# A helical minibinder against a Polaribacter Lin1244/Lin1753-like domain

The starting design is a 71-residue minibinder that lays its first and third helices against a mostly helical surface. Its target is the Lin1244/Lin1753-like N-terminal domain-containing protein from Polaribacter sp. SA4-10, possibly just one domain of it.

Target sequence: MNRKIKRLIKNFSGNGFLIYSFILTEIYRDKGYFLEWDNDADFDIFEALNISENLVNEVVNYSCLIGLFNQELWEEKNIITTKNIQEFWAKVAKIVKRKNQAVISDFLVKT

Starting binder sequence: MEEERFRRKALDILKKVVQDMNKGRGEPDKEDVLDLIFEYFRESPSIGPSSYIIYAAFAQLFDLLFEFIEN

Here is the predicted structure of the unmutated complex.
């Protein structure tokens, strides 16, 4: 994680880190273990951070390339997630002693 | 609702830290940023699972950013 974040910042500066942080916390806020990228996602980030939609798309693609997000789920299903995100979500769910409801198995990253 | 308010405030702080970093104005005070996040966390004592994960995520994100700045 740390080395991949350093690569992201080196390639996209602080705005890349802002975009990654927005998306990561949106994942956890929405479904907890994944985010479905819809037609308004680029605009939502532009409105929130004043960062261009083109740069957002570049950062998402680069994040998949270096393994911050799962590339296969991104390309095939427009789903943003990764193993580390789902493991952190599962860890938090255990800490708060909450039973999971409808977990969509097709969006889980295999070990 | 309260998760989104905290998330937005934390993203604004993160944006300001990034802007100061880009200007070369010196190091942001890590303790002041963490104190702000901790203060907000204390003001929301009945926090559900989604609130807890958001606070924990930002703690990691700020640690990563400050580690990058310091190195």
């Amino acid at each position: 994680m740390n080395r991949k974040i350093k690569r992201l910042i080196k390639n996209f500066s602080g705005n890349g880190f802002l975009i990654y942080s927005f998306i990561l916390t949106e994942i956890y806020r929405d479904k907890g273990y994944f985010l479905e990228w819809d037609n308004d996602a680029d605009f939502d980030i532009f409105e929130a951070l004043n960062i261009s939609e083109n740069l957002v798309n570049e950062v998402v693609n680069y994040s998949c390339l270096i393994g911050l997000f799962n590339q296969e789920l991104w390309e095939e299903k427009n789903i943003i997630t990764t193993k580390n995100i789902q493991e952190f979500w599962a860890k938090v769910a255990k800490i708060v002693k909450r039973k999971n409801q409808a977990v969509i198995s097709d969006f889980l990253v295999k070990t | 609702m309260e998760e989104e308010r905290f998330r937005r405030k934390a993203l604004d702080i993160l944006k300001k830290v990034v802007q100061d970093m880009n200007k070369g104005r010196g190091e942001p005070d890590k303790e002041d940023v963490l104190d702000l996040i901790f203060e907000y966390f204390r003001e929301s004592p009945s926090i559900g699972p989604s609130s807890y994960i958001i606070y924990a995520a930002f703690a990691q994100l700020f640690d990563l950013l400050f580690e990058f700045i310091e190195n």

Binder helix 1 runs from a charged patch at target E26 and R29, past target F22, to target L18 and G14. Helix 3 reaches from target V96 and W89, across Y28 and F17, to the target's N-terminal helix. All structures and outcomes here are a model's predictions, unverified by experiment. Each mutant is built on the running best and compared with it, and mutations always refer to binder positions.

## The two ends of helix 3

What does F68W do near the binder's C-terminus? The modelled interface deteriorates. F68 rests against target K6 and I9, whereas tryptophan keeps I9 and exchanges K6 for G14. Binder L11 also loses touch with target S21. The larger ring may fit this spot less well, and the starting design remains the running best.

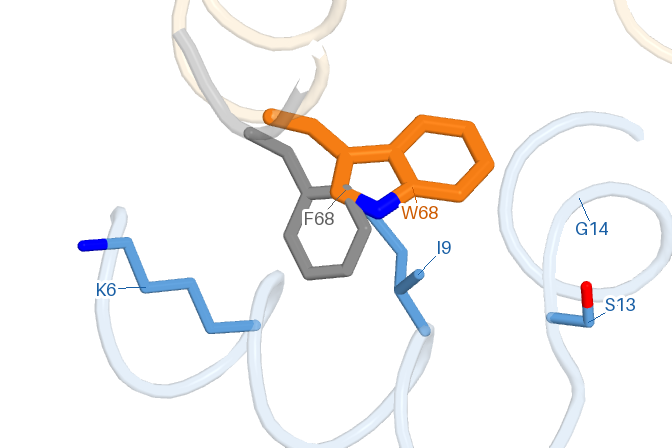
F68W beside target K6, I9, S13 and G14, with the old side chain gray, the new one orange and target residues blue. Each close-up shows one of several predicted models, with close polar atoms joined by dashes; the text goes by what most predictions agree on, which may be fewer bonds.

How does P49L fare at the other end of the helix? It is predicted to boost binding. Proline meets only target V96, while leucine also reaches target W89, V92 and A93. Binder L11 loses its contact with target S21, but fuller coverage of this hydrophobic patch probably matters more. P49L is carried forward in the new running best.

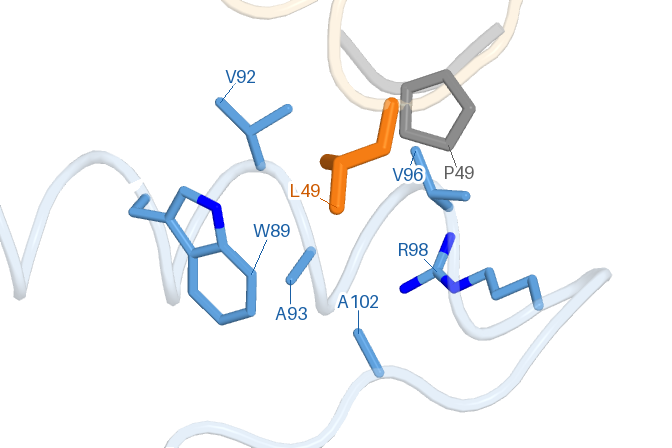
P49L with target W89, V92, A93, V96, R98 and A102.

## The central face

What happens with K15F in helix 1? By the model, this mutant is much less likely to bind. K15 lies along target L18, and with phenylalanine there the binder cannot be placed reliably. Lysine offers a flexible hydrocarbon stem while its charged tip can stay in water, an arrangement that a rigid ring may be unable to match.

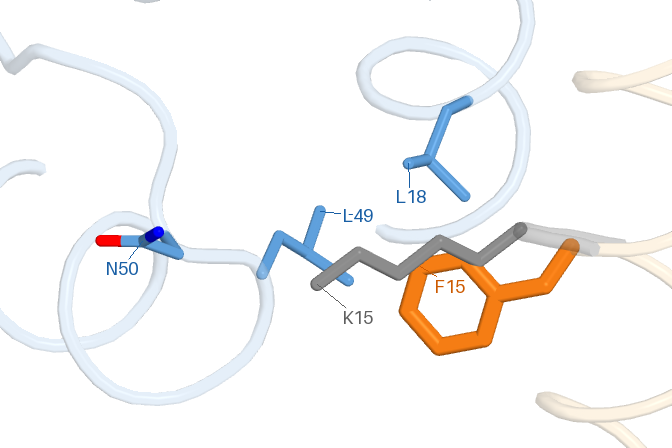
K15F with target L18, L49 and N50.

And F58Y, in the middle of helix 3? It is expected to reduce affinity sharply. Either ring touches target T25, but the surroundings change. Binder E4 loses its salt bridge to target R29, and binder R7 loses its hydrogen bonds to target T25 and the F22 backbone. Helix 1 makes new contacts with target R29, A48 and L49, apparently without compensating. The added hydroxyl may disturb how the two helices sit on the target.

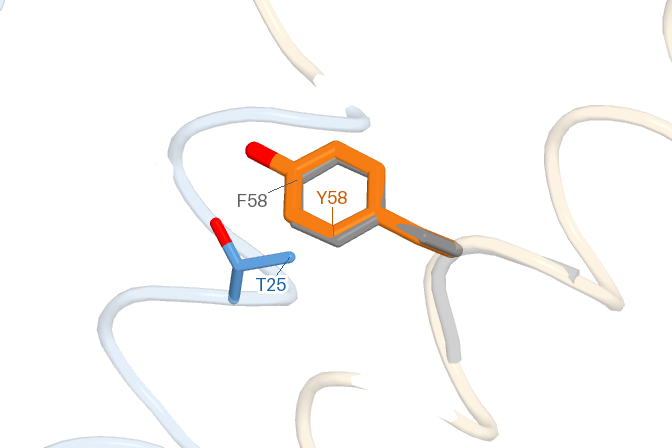
F58Y next to target T25.

What comes of L61P? The modelled interface deteriorates badly, and the binder adopts another pose. Leucine nestles among target F17, Y20, S21 and L24. Proline instead meets target I5 and F17, with a backbone hydrogen bond to target N2. It lacks both leucine's reach and the amide hydrogen that a helix needs, so it probably harms the packing and the helix together.

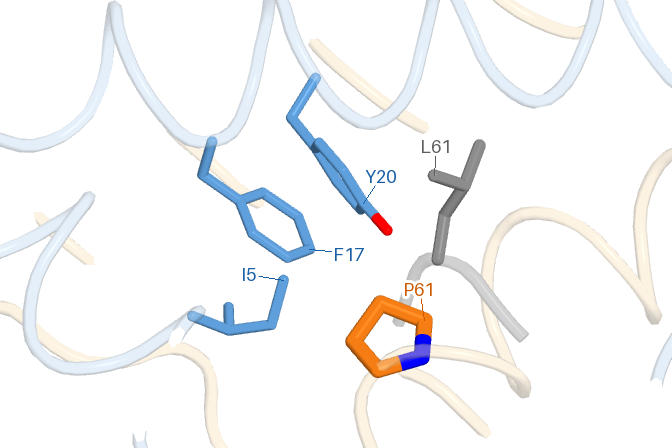
L61P with target I5, F17 and Y20, the old binder laid onto the new pose.

How is L65I received, one turn further on? A large loss of binding is predicted. L65 leans on target F17, and the isoleucine mutant has no dependable position on the target. The two side chains are isomers, but isoleucine branches next to the backbone, which suggests that shape matters here as well as hydrophobicity.

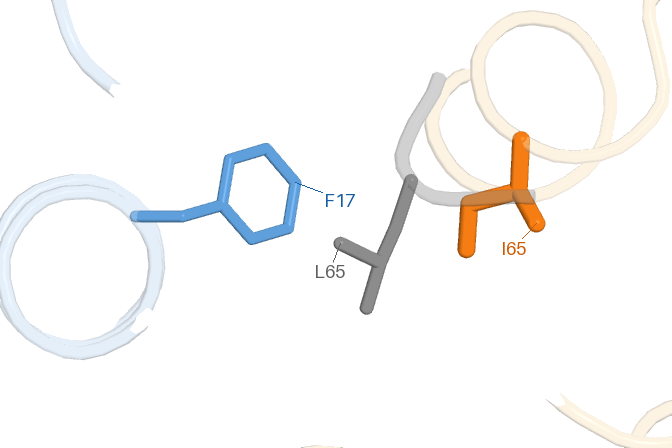
L65I near target F17, the mutant laid onto the earlier design's pose.

## Helix 3 around target F17 and the N-terminal helix

What is the effect of L64A? It is predicted to destabilize the complex considerably. Leucine touches target N2 and F17, whereas alanine touches N2 and I5, leaving the aromatic ring. Binder A57 and Q60 gain contact with target F88, but R7 loses its hydrogen bond to the target F22 backbone and I54 parts from target R29. A methyl group seems too small to hold the binder in the same seat.

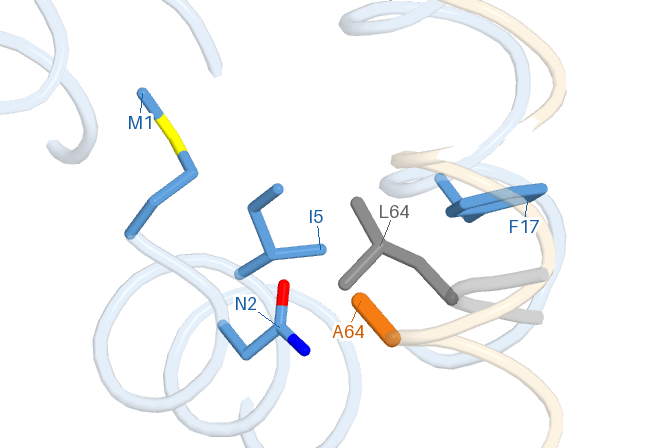
L64A with target M1, N2, I5 and F17.

What does F68W do now that P49L is present? It is again expected to reduce affinity. Tryptophan keeps target I9 and gives up K6, this time without gaining G14. Binder L11 regains target S21, while binder E4 comes near the like charge of target E26. Both tryptophan mutants lose the K6 contact, so phenylalanine's fit against that lysine may be what counts.

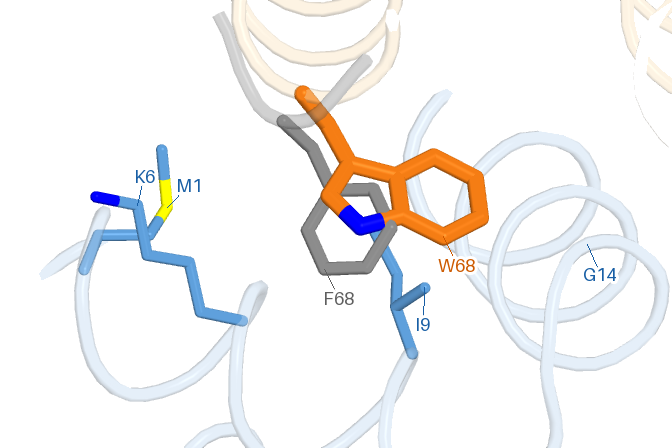
F68W in the P49L background, with target M1, K6, I9 and G14.

Where does L61I lead? The mutation is predicted to diminish binding greatly. Isoleucine retains target F17, S21 and L24 but misses Y20. Helix 1 forms new contacts with target G14 and A48, while losing E4's salt bridge and R7's hydrogen bonds to target F22 and T25. A small change of shape in this pocket appears to be felt across the interface.

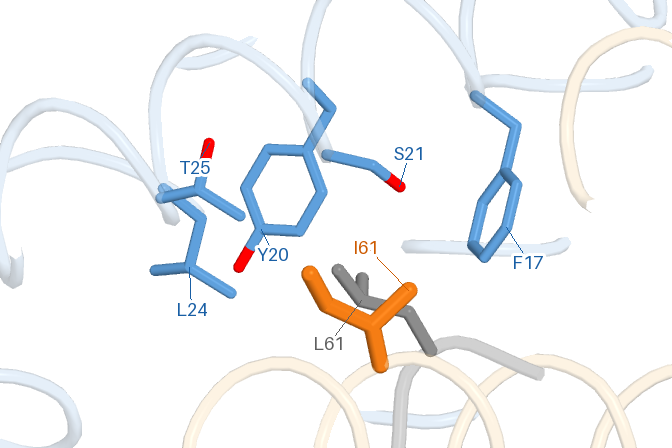
L61I among target F17, Y20, S21, L24 and T25.

What about E67N? The mutant is far less likely to bind, by the model, which finds no convincing placement for it. E67 has no consistent target contact in the running best, so contacts do not explain this. Losing a negative charge near the target's basic N-terminal helix could contribute, as could asparagine's weaker preference for helices.

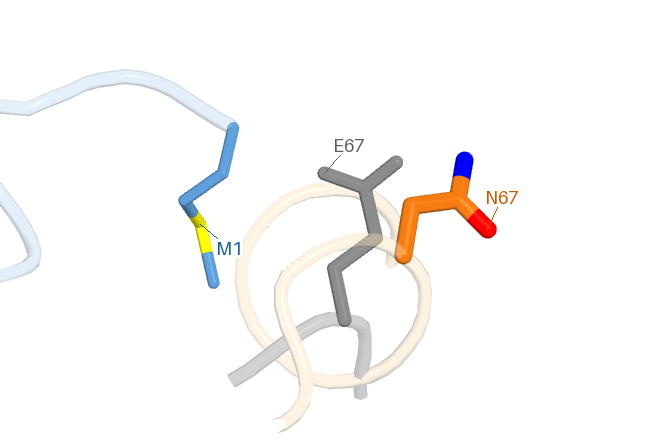
E67N near target M1, the mutant laid onto the earlier design's pose.

## Helix 3 around target Y28

How does the complex respond to I53Y? The model predicts that it is strongly destabilized. I53 sits in a hydrophobic cluster of target Y28, F88, W89 and V92, and with tyrosine no clear binding mode emerges. A long ring with a polar tip is plausibly too much for a space already lined with aromatics.

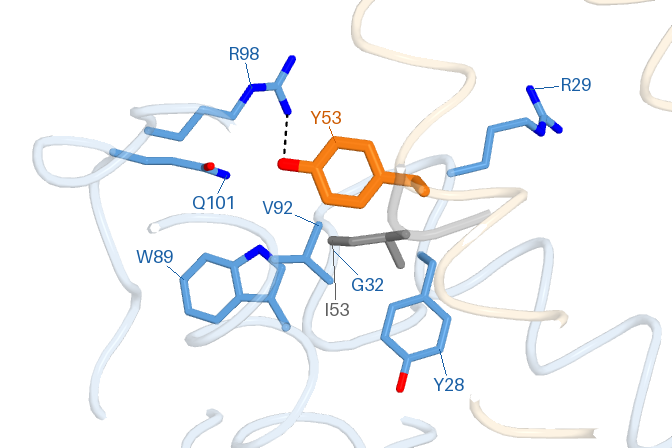
I53Y with target Y28, R29, G32, W89, V92, R98 and Q101.

What follows from I54S, next door? Affinity is expected to fall steeply. Isoleucine lies against target T25, Y28 and R29, while the serine mutant's position is uncertain. Threonine's methyl, tyrosine's ring and arginine's stem all offer nonpolar surface, which a small polar residue would probably leave uncovered.

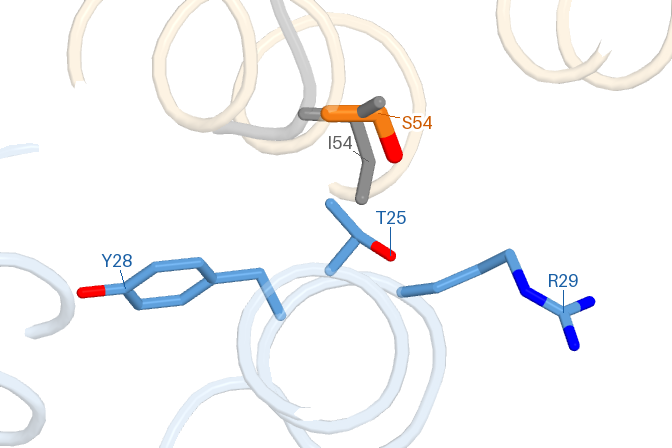
I54S beside target T25, Y28 and R29.

## The flanks of the central face

What does V18A bring to helix 1? The modelled interface deteriorates markedly. Alanine still touches target G14 and L18, as valine does, but the pose shifts. New contacts form with target S21, R29 and A48, while E4's salt bridge and R7's hydrogen bonds to target F22 and T25 disappear. Valine may act as a spacer, supplying bulk opposite a glycine that has none.

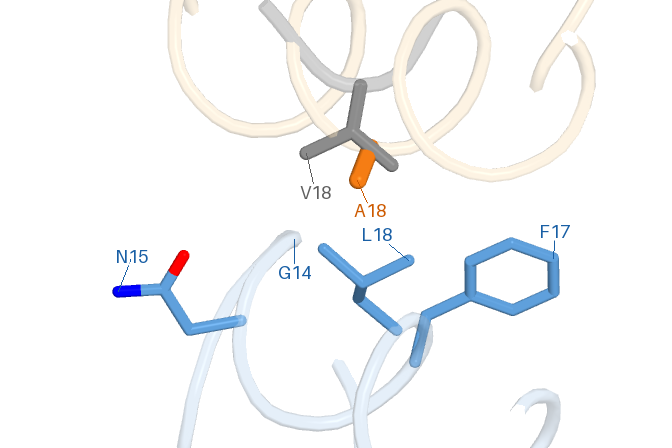
V18A with target G14, N15, F17 and L18.

How does L64P turn out on helix 3? It is predicted to diminish binding severely. Leucine's contacts with target N2 and F17 give way to a complex the model cannot settle on. Proline is likely to distort the helix, and the result with alanine suggests that losing leucine's reach is already costly.

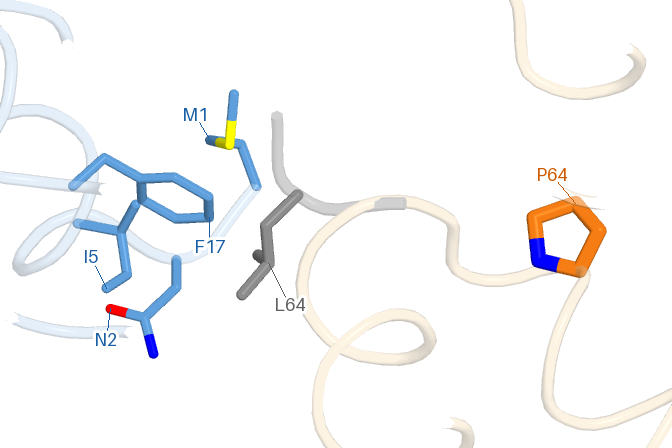
L64P with target M1, N2, I5 and F17, the mutant laid onto the earlier design's pose.

## Helix 1 around target F22

What changes with R8Q? The mutation is expected to enhance affinity. Arginine only grazes target F22 and A48, and glutamine just brushes F22. Binder E4 and R7 now lie against target R29, although E4 also nears the like charge of target E26. These contacts explain the gain only weakly, but removing a positive charge may ease the approach to R29. R8Q joins P49L in the running best.

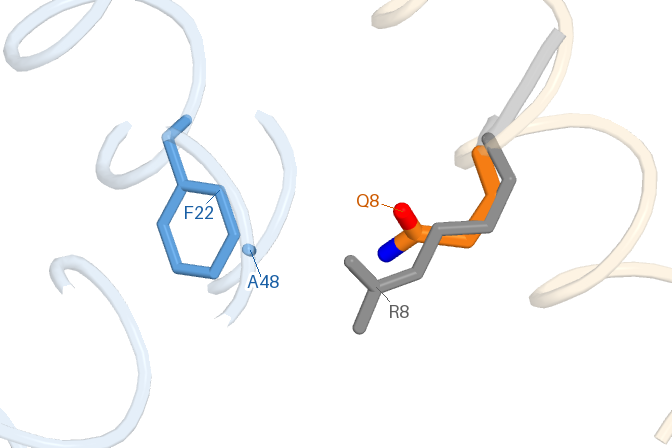
R8Q near target F22 and A48.

What is the result of L11F? By the model, binding becomes less likely. Leucine touches target F22, and phenylalanine adds target S21 and L49. Binder K15 also gains a hydrogen bond to the target A48 backbone, and binder L64 reaches target M1. The added contacts do not account for the decline, though the ring may be a strained fit.

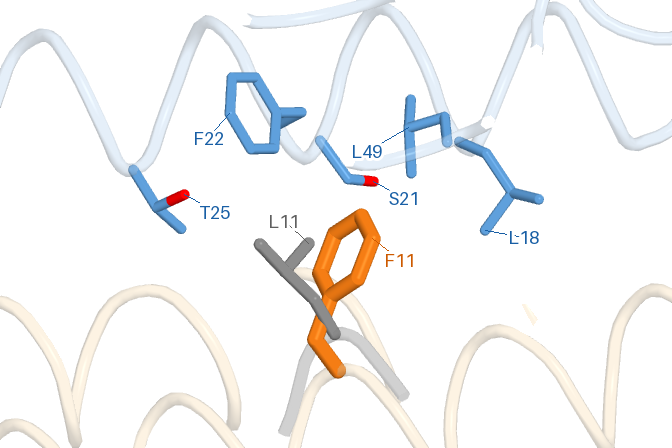
L11F with target L18, S21, F22, T25 and L49.

## The central pocket and the charged patch

What does L61T do? The complex is predicted to be far less stable. Leucine's seat among target F17, Y20, S21 and L24 is replaced by no trustworthy arrangement at all. Threonine is shorter, partly polar and branched like isoleucine. Taken with the proline and isoleucine mutants, this suggests a pocket that needs leucine's particular length and shape.

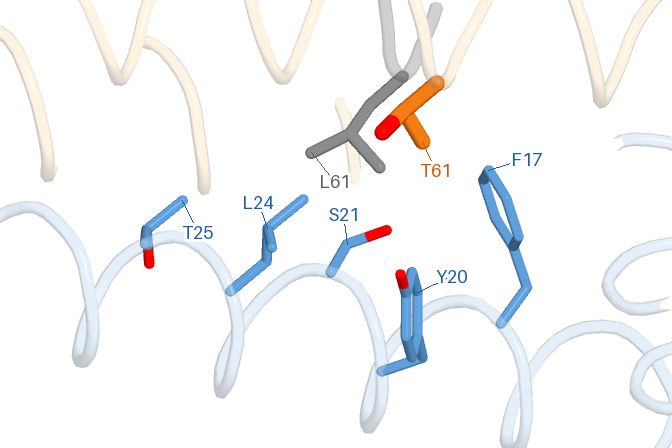
L61T with target F17, Y20, S21, L24 and T25.

How does R7H compare? A large drop in affinity is expected. Arginine forms a salt bridge with target E26 and hydrogen bonds to target T25 and the F22 backbone. Histidine touches target T25 and R29 and hydrogen bonds to E26, but loses the salt bridge and arginine's other hydrogen bonds. Binder E4 and I54 also stop resting against target R29. Shorter and mostly neutral, histidine seems unable to span this polar site.

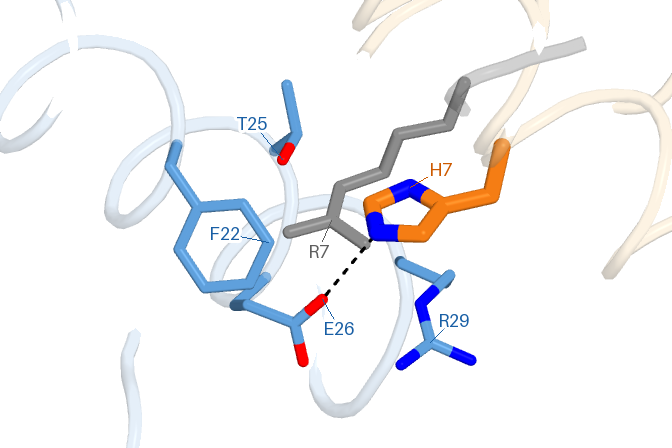
R7H with target F22, T25, E26 and R29.

## What this target wants from a binder

The best design overall carries R8Q/P49L. It is predicted to bind much better than the starting design, and its interface is modelled with confidence.

Final binder sequence: MEEERFRQKALDILKKVVQDMNKGRGEPDKEDVLDLIFEYFRESPSIGLSSYIIYAAFAQLFDLLFEFIEN

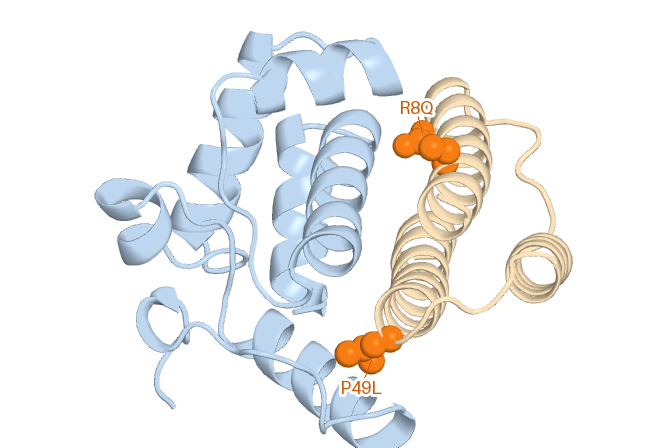
The final complex, with the target pale blue, the binder pale orange and the side chains that differ from the start as orange spheres.

The predictions favor a closely fitted hydrophobic stripe along binder helix 3. Leucine at 49 covers the target patch from W89 to V96, and isoleucines at 53 and 54 meet target Y28. Leucines at 61, 64 and 65 surround target F17, while phenylalanines at 58 and 68 suit target T25 and the K6 and I9 pair, respectively. Glutamate is preferred to asparagine at 67, and in the final model it hydrogen bonds to target N2.

On helix 1, the predictions favor arginine at 7 for target F22, T25 and E26, with binder E4 paired to target R29. They prefer glutamine to arginine at the peripheral position 8, and they support leucine at 11, lysine at 15 and valine at 18.

They disfavor proline at binder positions 61 and 64, branching next to the backbone at 61 and 65, and smaller side chains at 7, 18, 54 and 64. New or larger rings at 11, 15, 53, 58 and 68 also fare worse. Extra contacts are no guarantee of a better modelled interface, and mutants that lose R7's hydrogen bond to the target F22 backbone consistently fare poorly.